Q: The target is a Bacillus helix-turn-helix transcriptional regulator: MEEKSTSRLEDERRKKGLKLKDVAKDLGIVPQLLNAIEKNRRSVSSQLALKIANYYSKPVEYFFMATRFETRSSKNE

The starting antibody Fv is: VH: QVQLVQSGAEVRKPGASVTVSCKTSGYTFTDHNIVWVRQAPGQGLEWMGVINPLFDRKYFAQKFKGRVTLTRDTSTSTVFMELSSLRSDDTAIYYCARLFQPAFSNSPEESGDFWGQGTLVTVSS VL: DIVMTQSPLSLPVTPGEAASISCRSSQSLLLNDGINLLDWYLQKPGQSPQLLIYLASNRYTGVPHRFSGSGSGTEFTLKISRVEAEDVGVYYCMQRFQGYTFGQGTKVEIK

Structure prediction before any mutation:
Amino acid sequence: MEEKSTSRLEDERRKKGLKLKDVAKDLGIVPQLLNAIEKNRRSVSSQLALKIANYYSKPVEYFFMATRFETRSSKNE
Amino acid sequence: QVQLVQSGAEVRKPGASVTVSCKTSGYTFTDHNIVWVRQAPGQGLEWMGVINPLFDRKYFAQKFKGRVTLTRDTSTSTVFMELSSLRSDDTAIYYCARLFQPAFSNSPEESGDFWGQGTLVTVSS
Amino acid sequence: DIVMTQSPLSLPVTPGEAASISCRSSQSLLLNDGINLLDWYLQKPGQSPQLLIYLASNRYTGVPHRFSGSGSGTEFTLKISRVEAEDVGVYYCMQRFQGYTFGQGTKVEIK
Repeated sequence: MEEKSTSRLEDERRKKGLKLKDVAKDLGIVPQLLNAIEKNRRSVSSQLALKIANYYSKPVEYFFMATRFETRSSKNE
Repeated sequence: QVQLVQSGAEVRKPGASVTVSCKTSGYTFTDHNIVWVRQAPGQGLEWMGVINPLFDRKYFAQKFKGRVTLTRDTSTSTVFMELSSLRSDDTAIYYCARLFQPAFSNSPEESGDFWGQGTLVTVSS
Repeated sequence: DIVMTQSPLSLPVTPGEAASISCRSSQSLLLNDGINLLDWYLQKPGQSPQLLIYLASNRYTGVPHRFSGSGSGTEFTLKISRVEAEDVGVYYCMQRFQGYTFGQGTKVEIK
């Protein structure tokens, strides 16, 4: 069984007890897209990055690497 | 032109509650979070909580959980902070702020750091 | 909660002298791409706080170049190369890694 590292974004959602579907609905995106962002399989626009960061009351930099807004791994803080 | 304008000074007795308002202008109200910070006389800055006005989501410093209520009115672009069960050591200046967002463009309306003027709340018997 | 500790708490200076303020966090504020989630604020007498330095080392818009920030992880420093009269006030570090915790403040005064 392959063990995958989690992103800071996925960790924050789970820490707050929020379901992927519910957060995606709040953000106005499909759950598949939010999952892809959390798994660092899709880049995010600056607008969506801000919306996600404000949703969790964290800086954009906490979740996303500045150059491409790629999702940050929780392992290498 | 971003402004955060707070309501006026308040005096309360111990055990009462107080509400401080923070009216925002010059930007899209729901695009940014608002934090609340207080400062007792001669003391430092102390964060109380944060509200996301788009989703009405709130997070609080542990010290203030259960005593602070944050609400907003999107039709007036206003955030409200209510502190309940007041004690004399709640005497402080209370600030609302929209903190800097460096990841966004060079536009001050979208990234800039803005604070309200502060509201003195005095709790005395 | 992350505890922020500043030193010194009081810093009397002669105009034109350099000033140095230290800030220590109870846990690392460093992200894996080298970003530190640490800001510096100045509160002048009778005013709301104003941002000076963000992400440890970047000057906010309009902040004079005599202000500089450095440090990483758990230890950070704000330096003022030549203190001027308008620099009087209380300086705070603030972390935004988990919540928004401020240091105790460093009061800078002209002596």

Where do they meet?

A: The heavy chain (H:) covers the helix around Leu50, Asn54 and Tyr55, while the light chain (L:) meets Pro59, Glu61 and Tyr62. Target residues are unprefixed, and numbering is sequential along each chain. All structures, gains, losses and neutral effects are computational estimates, not measurements. Each trial is compared with the parent, the best design so far.

Q: H:Asp31 hydrogen-bonds to Asn54 through its backbone, H:Phe55 rests against Asp26, Leu27, Lys51 and Tyr55, and L:Gln98 grazes Lys58. With H:Asp31Thr, H:Phe55Tyr and L:Gln98Gly, does the binder hold on differently?

A: Yes, its predicted hold is far weaker. No reliable pose emerges to show why.

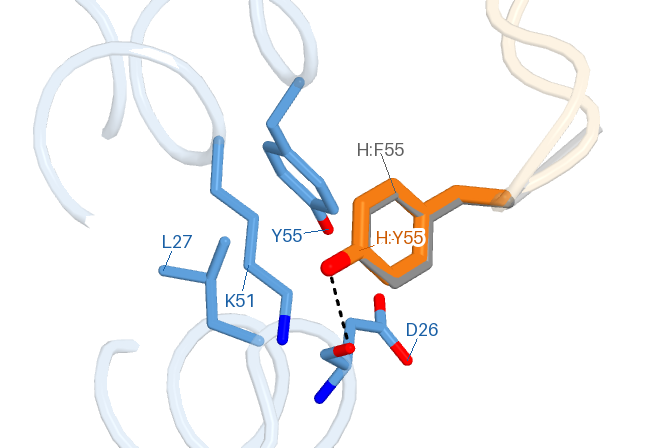
H:Phe55Tyr beside Asp26, Leu27, Lys51 and Tyr55, with the old side chain gray, the new orange and the target blue. Each close-up shows one of several predicted models, with close polar atoms joined by dashes; the text counts only contacts that most of the models share.

Q: Rate H:Phe55Tyr alone: helps, hurts or neutral?

A: Predicted neutral, so the parent stays. The ring keeps its contacts except Lys51, and H:Ala103 loses a backbone bond to Glu61. The previous loss probably involves the other substitutions.

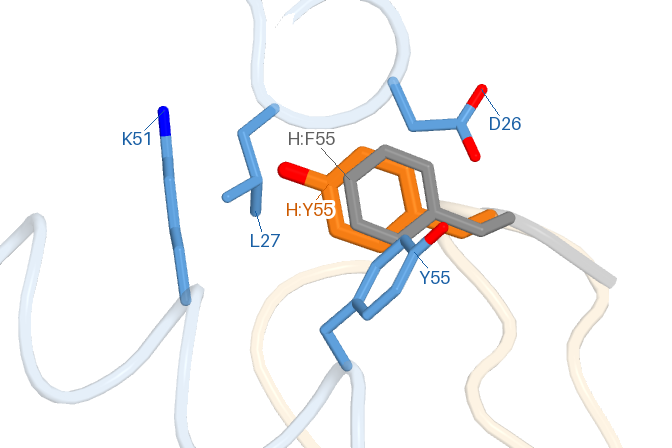
H:Phe55Tyr with Asp26, Leu27, Lys51 and Tyr55.

Q: H:Asn33 bonds to Asn54's backbone, and L:Leu31 lies against Glu61 and Tyr62. Would H:Asn33Tyr and L:Leu31Phe, with H:Phe55Lys at the Tyr55 patch, loosen the grip?

A: Yes, the predicted grip loosens greatly, and the placement is uncertain. The added rings may crowd the interface.

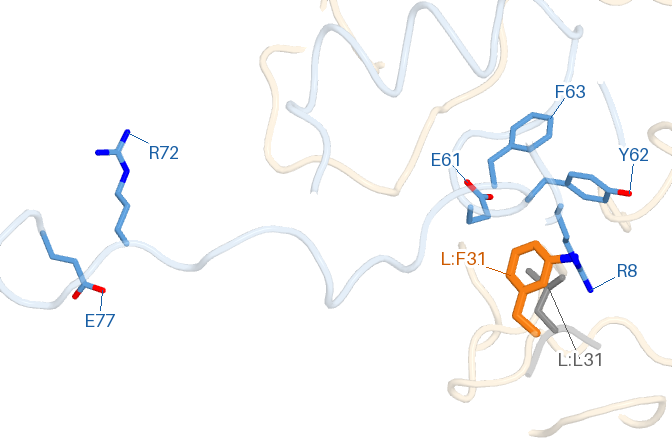
L:Leu31Phe near Glu61 and Tyr62.

Q: H:Asp31 bonds to Asn54, and H:Phe104 covers Ser46 and Leu50. Do H:Asp31Glu and H:Phe104Trp change the hold?

A: Yes, it weakens in the model. Both keep their contacts, leaving the loss unexplained.

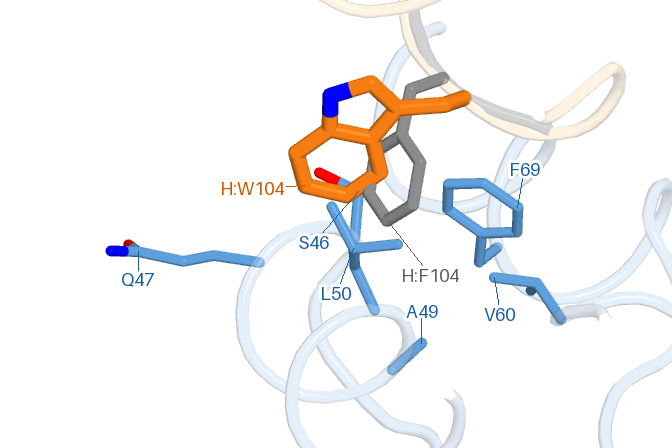
H:Phe104Trp near Ser46, Leu50 and Val60.

Q: L:Asp33 brushes Met65 and Ala66. How do you rate L:Asp33Leu, with H:Phe55Met at the Tyr55 patch and L:Leu31Lys beside Tyr62?

A: They are predicted to hurt badly, leaving no dependable pose. Lysine's charge may suit Tyr62's ring poorly, but no substitution is isolated.

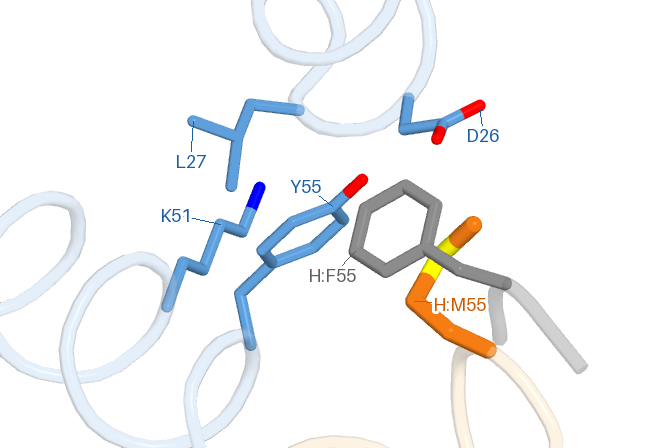
H:Phe55Met with Asp26, Leu27, Lys51 and Tyr55.

Q: H:Gln101 bonds to Asn54 and, like H:Phe104, touches Leu50. Would H:Gln101Phe and H:Phe104Pro cost grip?

A: Yes, a great deal in the prediction, and the pose is unresolved. Phenylalanine cannot replace glutamine's side-chain bond, and proline may distort the loop.

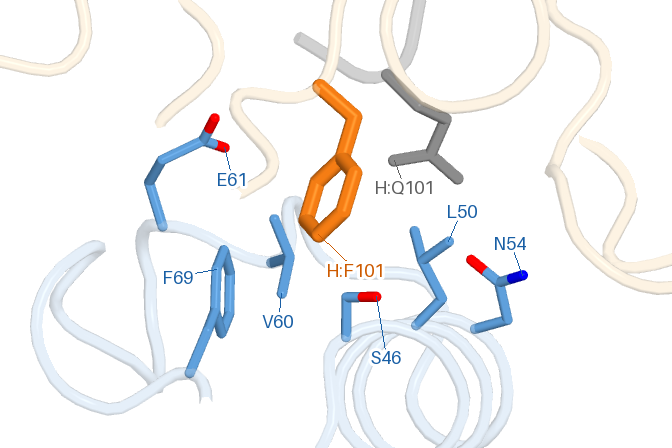
H:Gln101Phe near Leu50, Asn54 and Val60.

Q: H:Phe55 spans the Tyr55 patch, H:Tyr59 skims Ser57, and H:Pro102 meets Glu61. Do H:Phe55Val, H:Tyr59Phe and H:Pro102Ala alter the hold?

A: Yes, it is predicted to hold better, and this becomes the parent. H:Val55 keeps Asp26 and Tyr55, H:Ala102 only grazes Glu61, and H:Phe59 settles against Lys16, Tyr56 and Ser57. Shedding the hydroxyl may let that ring sit closer, though the credit cannot be divided.

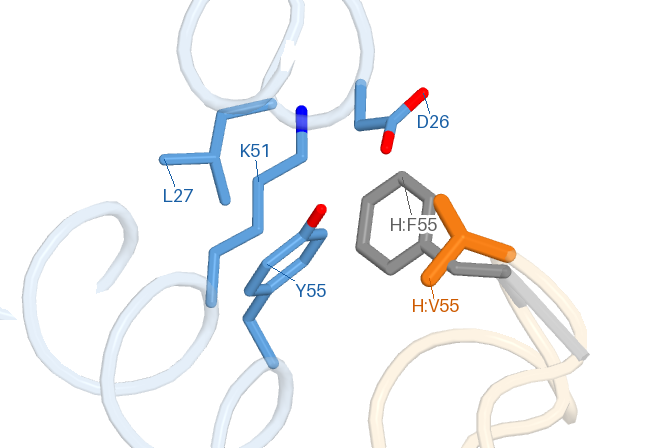
H:Phe55Val with Asp26, Leu27, Lys51 and Tyr55.

Q: H:Asn33 bonds to Asn54's backbone, and H:Arg57 to Tyr55's. Do H:Asn33Ser and H:Arg57Leu help or hurt?

A: They hurt, by prediction. Serine keeps the Asn54 bond and adds one to Ser57, while leucine touches Tyr55 without bonding. Packing on Leu50, Lys51 and Val60 recedes elsewhere, perhaps outweighing the new bonds.

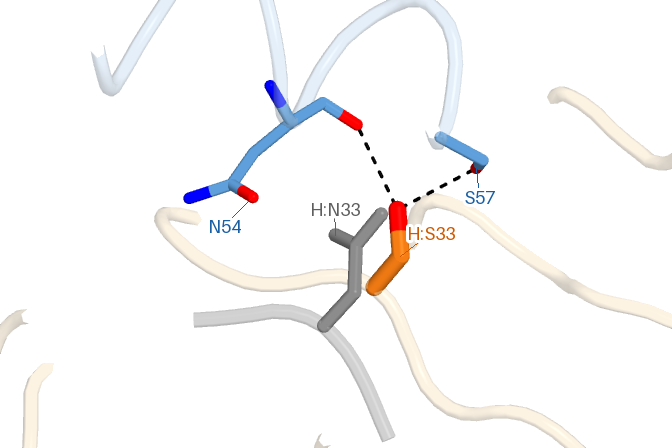
H:Asn33Ser with Asn54 and Ser57.

Q: H:Val55 touches Asp26 and Tyr55, H:Ala102 grazes Glu61, and L:Leu31 leans on it. Would H:Val55Ser, H:Ala102Lys and L:Leu31Trp loosen the grip?

A: Yes, the modelled grip loosens sharply, with no trustworthy pose. Serine offers less nonpolar surface, and tryptophan may be too bulky.

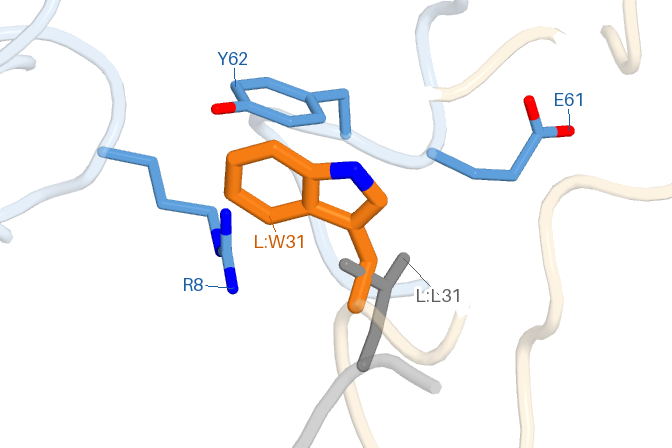
L:Leu31Trp, laid onto the parent's pose, near Arg8, Glu61 and Tyr62.

Q: H:Leu54 lies against Lys51, and L:Ile35 brushes Glu61. Is the hold different with H:Leu54Phe and L:Ile35Asp?

A: Yes, it is computed to be much weaker. Phenylalanine keeps Lys51, but aspartate finds no stable contact, possibly repelled by Glu61. The heavy chain's third loop trades packing on Leu50 and Val60 for hydrogen bonds.

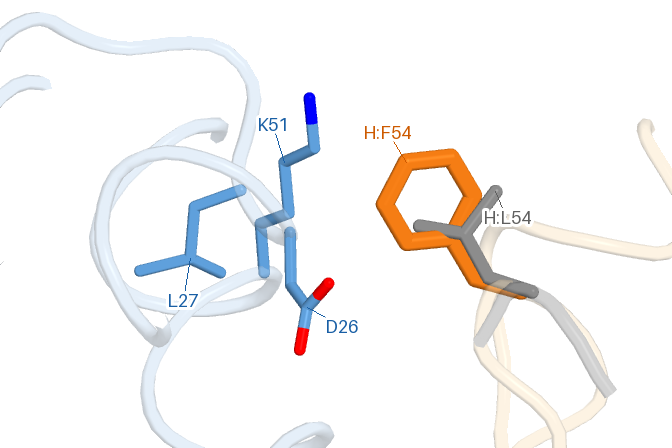
H:Leu54Phe with Asp26, Leu27 and Lys51.

Q: H:Val55 sits on Asp26 and Tyr55, and L:Tyr100 bonds to Ser57's backbone. How do H:Val55Tyr and L:Tyr100Phe rate?

A: They are expected to hurt. The new tyrosine reaches Leu27, but phenylalanine cannot bond to Ser57. H:Leu54 loses Lys51 and H:Ala103 its Glu61 bond. No single cause stands out.

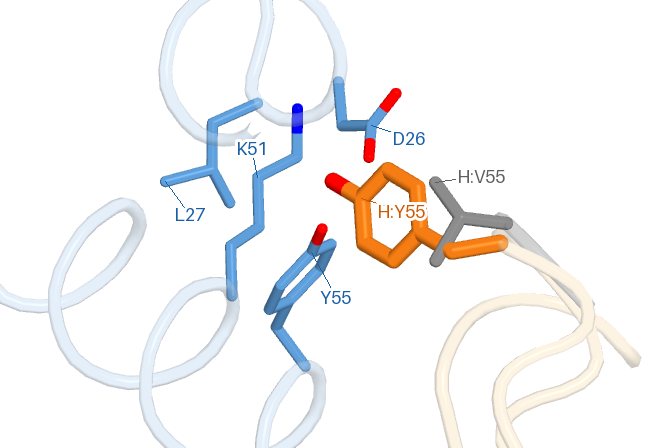
H:Val55Tyr with Asp26, Leu27, Lys51 and Tyr55.

Q: H:Asp31 and H:Asn33 bond to Asn54, while L:Leu37 rests on Pro59 and Tyr62. Would H:Asp31Ser, H:Asn33Met and L:Leu37Phe lose grip?

A: Yes, the predicted loss is large, and no convincing pose remains. Methionine lacks asparagine's bonding amide, which may contribute.

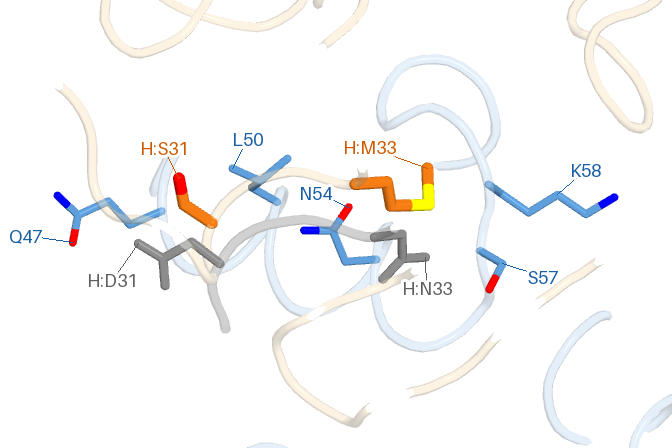
H:Asn33Met and H:Asp31Ser near Leu50, Asn54 and Ser57.

Q: L:Asp33 now lies against Met65, and L:Tyr100 bonds to Ser57. Do L:Asp33Asn and L:Tyr100Asp change the hold?

A: Yes, the predicted hold improves, and both carry forward. Asparagine keeps Met65, while L:Asp100 makes no lasting contact, so the Ser57 bond appears dispensable. Removing a negative charge near Glu61 may help, though neither substitution is tested alone.

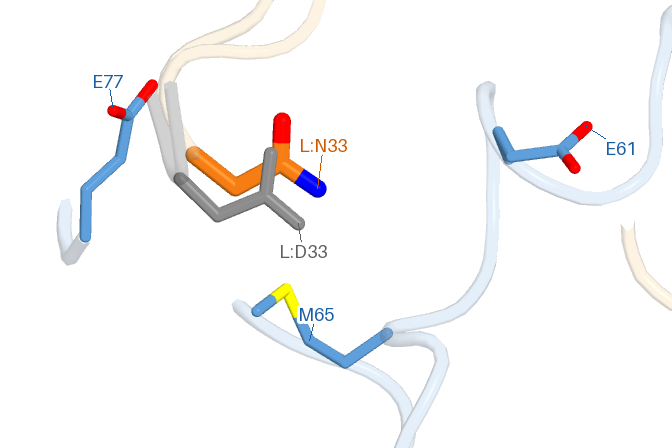
L:Asp33Asn with Glu61, Met65 and Glu77.

Q: H:Val50 just reaches Ser57. Does H:Val50Thr help, hurt or do neither?

A: It is predicted to help, giving a new parent. Threonine still only grazes Ser57, and H:Phe59 loses Lys16, so contacts don't explain the gain. A hydroxyl on a valine-sized side chain may suit this polar spot.

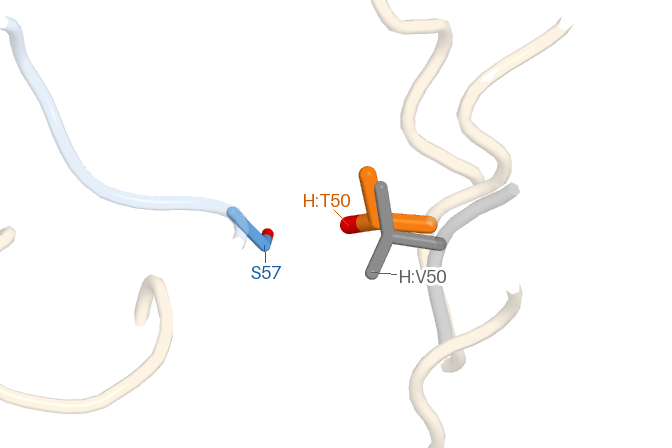
H:Val50Thr beside Ser57.

Q: H:Asn33 still packs against Asn54 and bonds to its backbone. Would H:Asn33Ala loosen the grip?

A: Yes, drastically in the model. Alanine merely brushes Asn54 and Ser57, and neighboring contacts with Lys51 and Tyr56 disappear. This lone substitution suggests the amide anchors the interface.

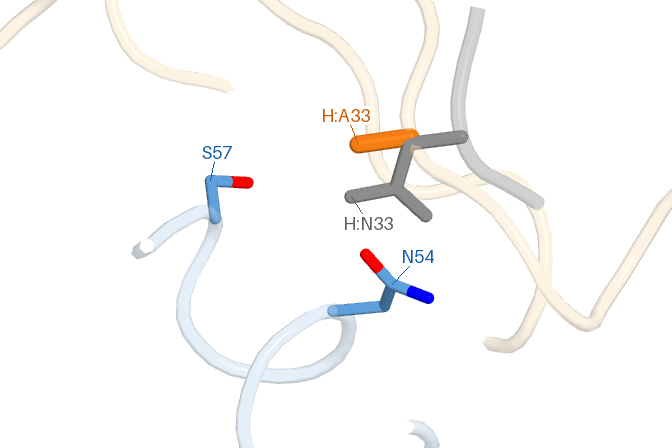
H:Asn33Ala with Asn54 and Ser57.

Q: H:Thr50 skims Ser57, and L:Leu55 presses on Glu61. Do H:Thr50Asn and L:Leu55Val affect the hold?

A: Yes, it is predicted to weaken. Asparagine gains a bond to Ser57, but the shorter valine hardly reaches Glu61, and H:Ala103 loses its bond there. Those losses may outweigh the gain.

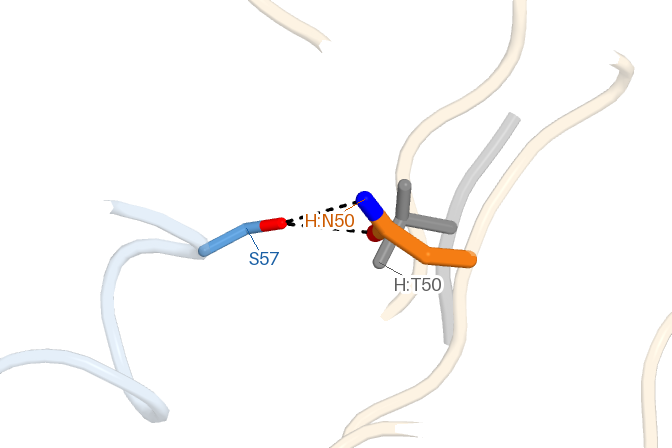
H:Thr50Asn beside Ser57.

Q: Which design comes out best?

A: The one carrying H:Val50Thr, H:Phe55Val, H:Tyr59Phe, H:Pro102Ala, L:Asp33Asn and L:Tyr100Asp. It is predicted to bind far better than the start, with a confidently modelled interface: VH: QVQLVQSGAEVRKPGASVTVSCKTSGYTFTDHNIVWVRQAPGQGLEWMGTINPLVDRKFFAQKFKGRVTLTRDTSTSTVFMELSSLRSDDTAIYYCARLFQAAFSNSPEESGDFWGQGTLVTVSS VL: DIVMTQSPLSLPVTPGEAASISCRSSQSLLLNNGINLLDWYLQKPGQSPQLLIYLASNRYTGVPHRFSGSGSGTEFTLKISRVEAEDVGVYYCMQRFQGDTFGQGTKVEIK

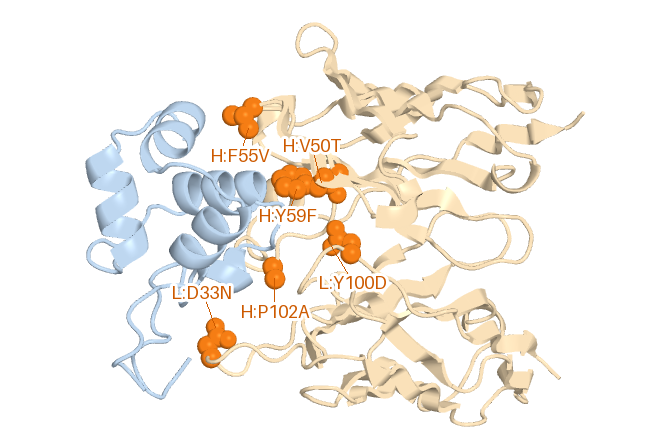
The final complex, target pale blue and binder pale orange, with changed side chains as orange spheres.

Q: What does this target want from a binder?

A: The predictions most clearly favor asparagine at H:33, bonding to Asn54's backbone, and threonine over valine at H:50, beside Ser57. With less direct support, they favor valine at H:55 and arginine at H:57 against Tyr55, phenylalanines at H:59 and H:104 over Tyr56 and Leu50, and H:Ala103's backbone bond to Glu61. Around Pro59, Glu61 and Tyr62, they favor leucines at L:31, L:37 and L:55, with neutral asparagine at L:33 by Met65.

They disfavor stripping away H:33's amide. Judging from combined substitutions only, they also discourage bulky rings at L:31 or L:37, an acid at L:35 near Glu61, and gaining hydrogen bonds at the expense of packing on Leu50 and Val60.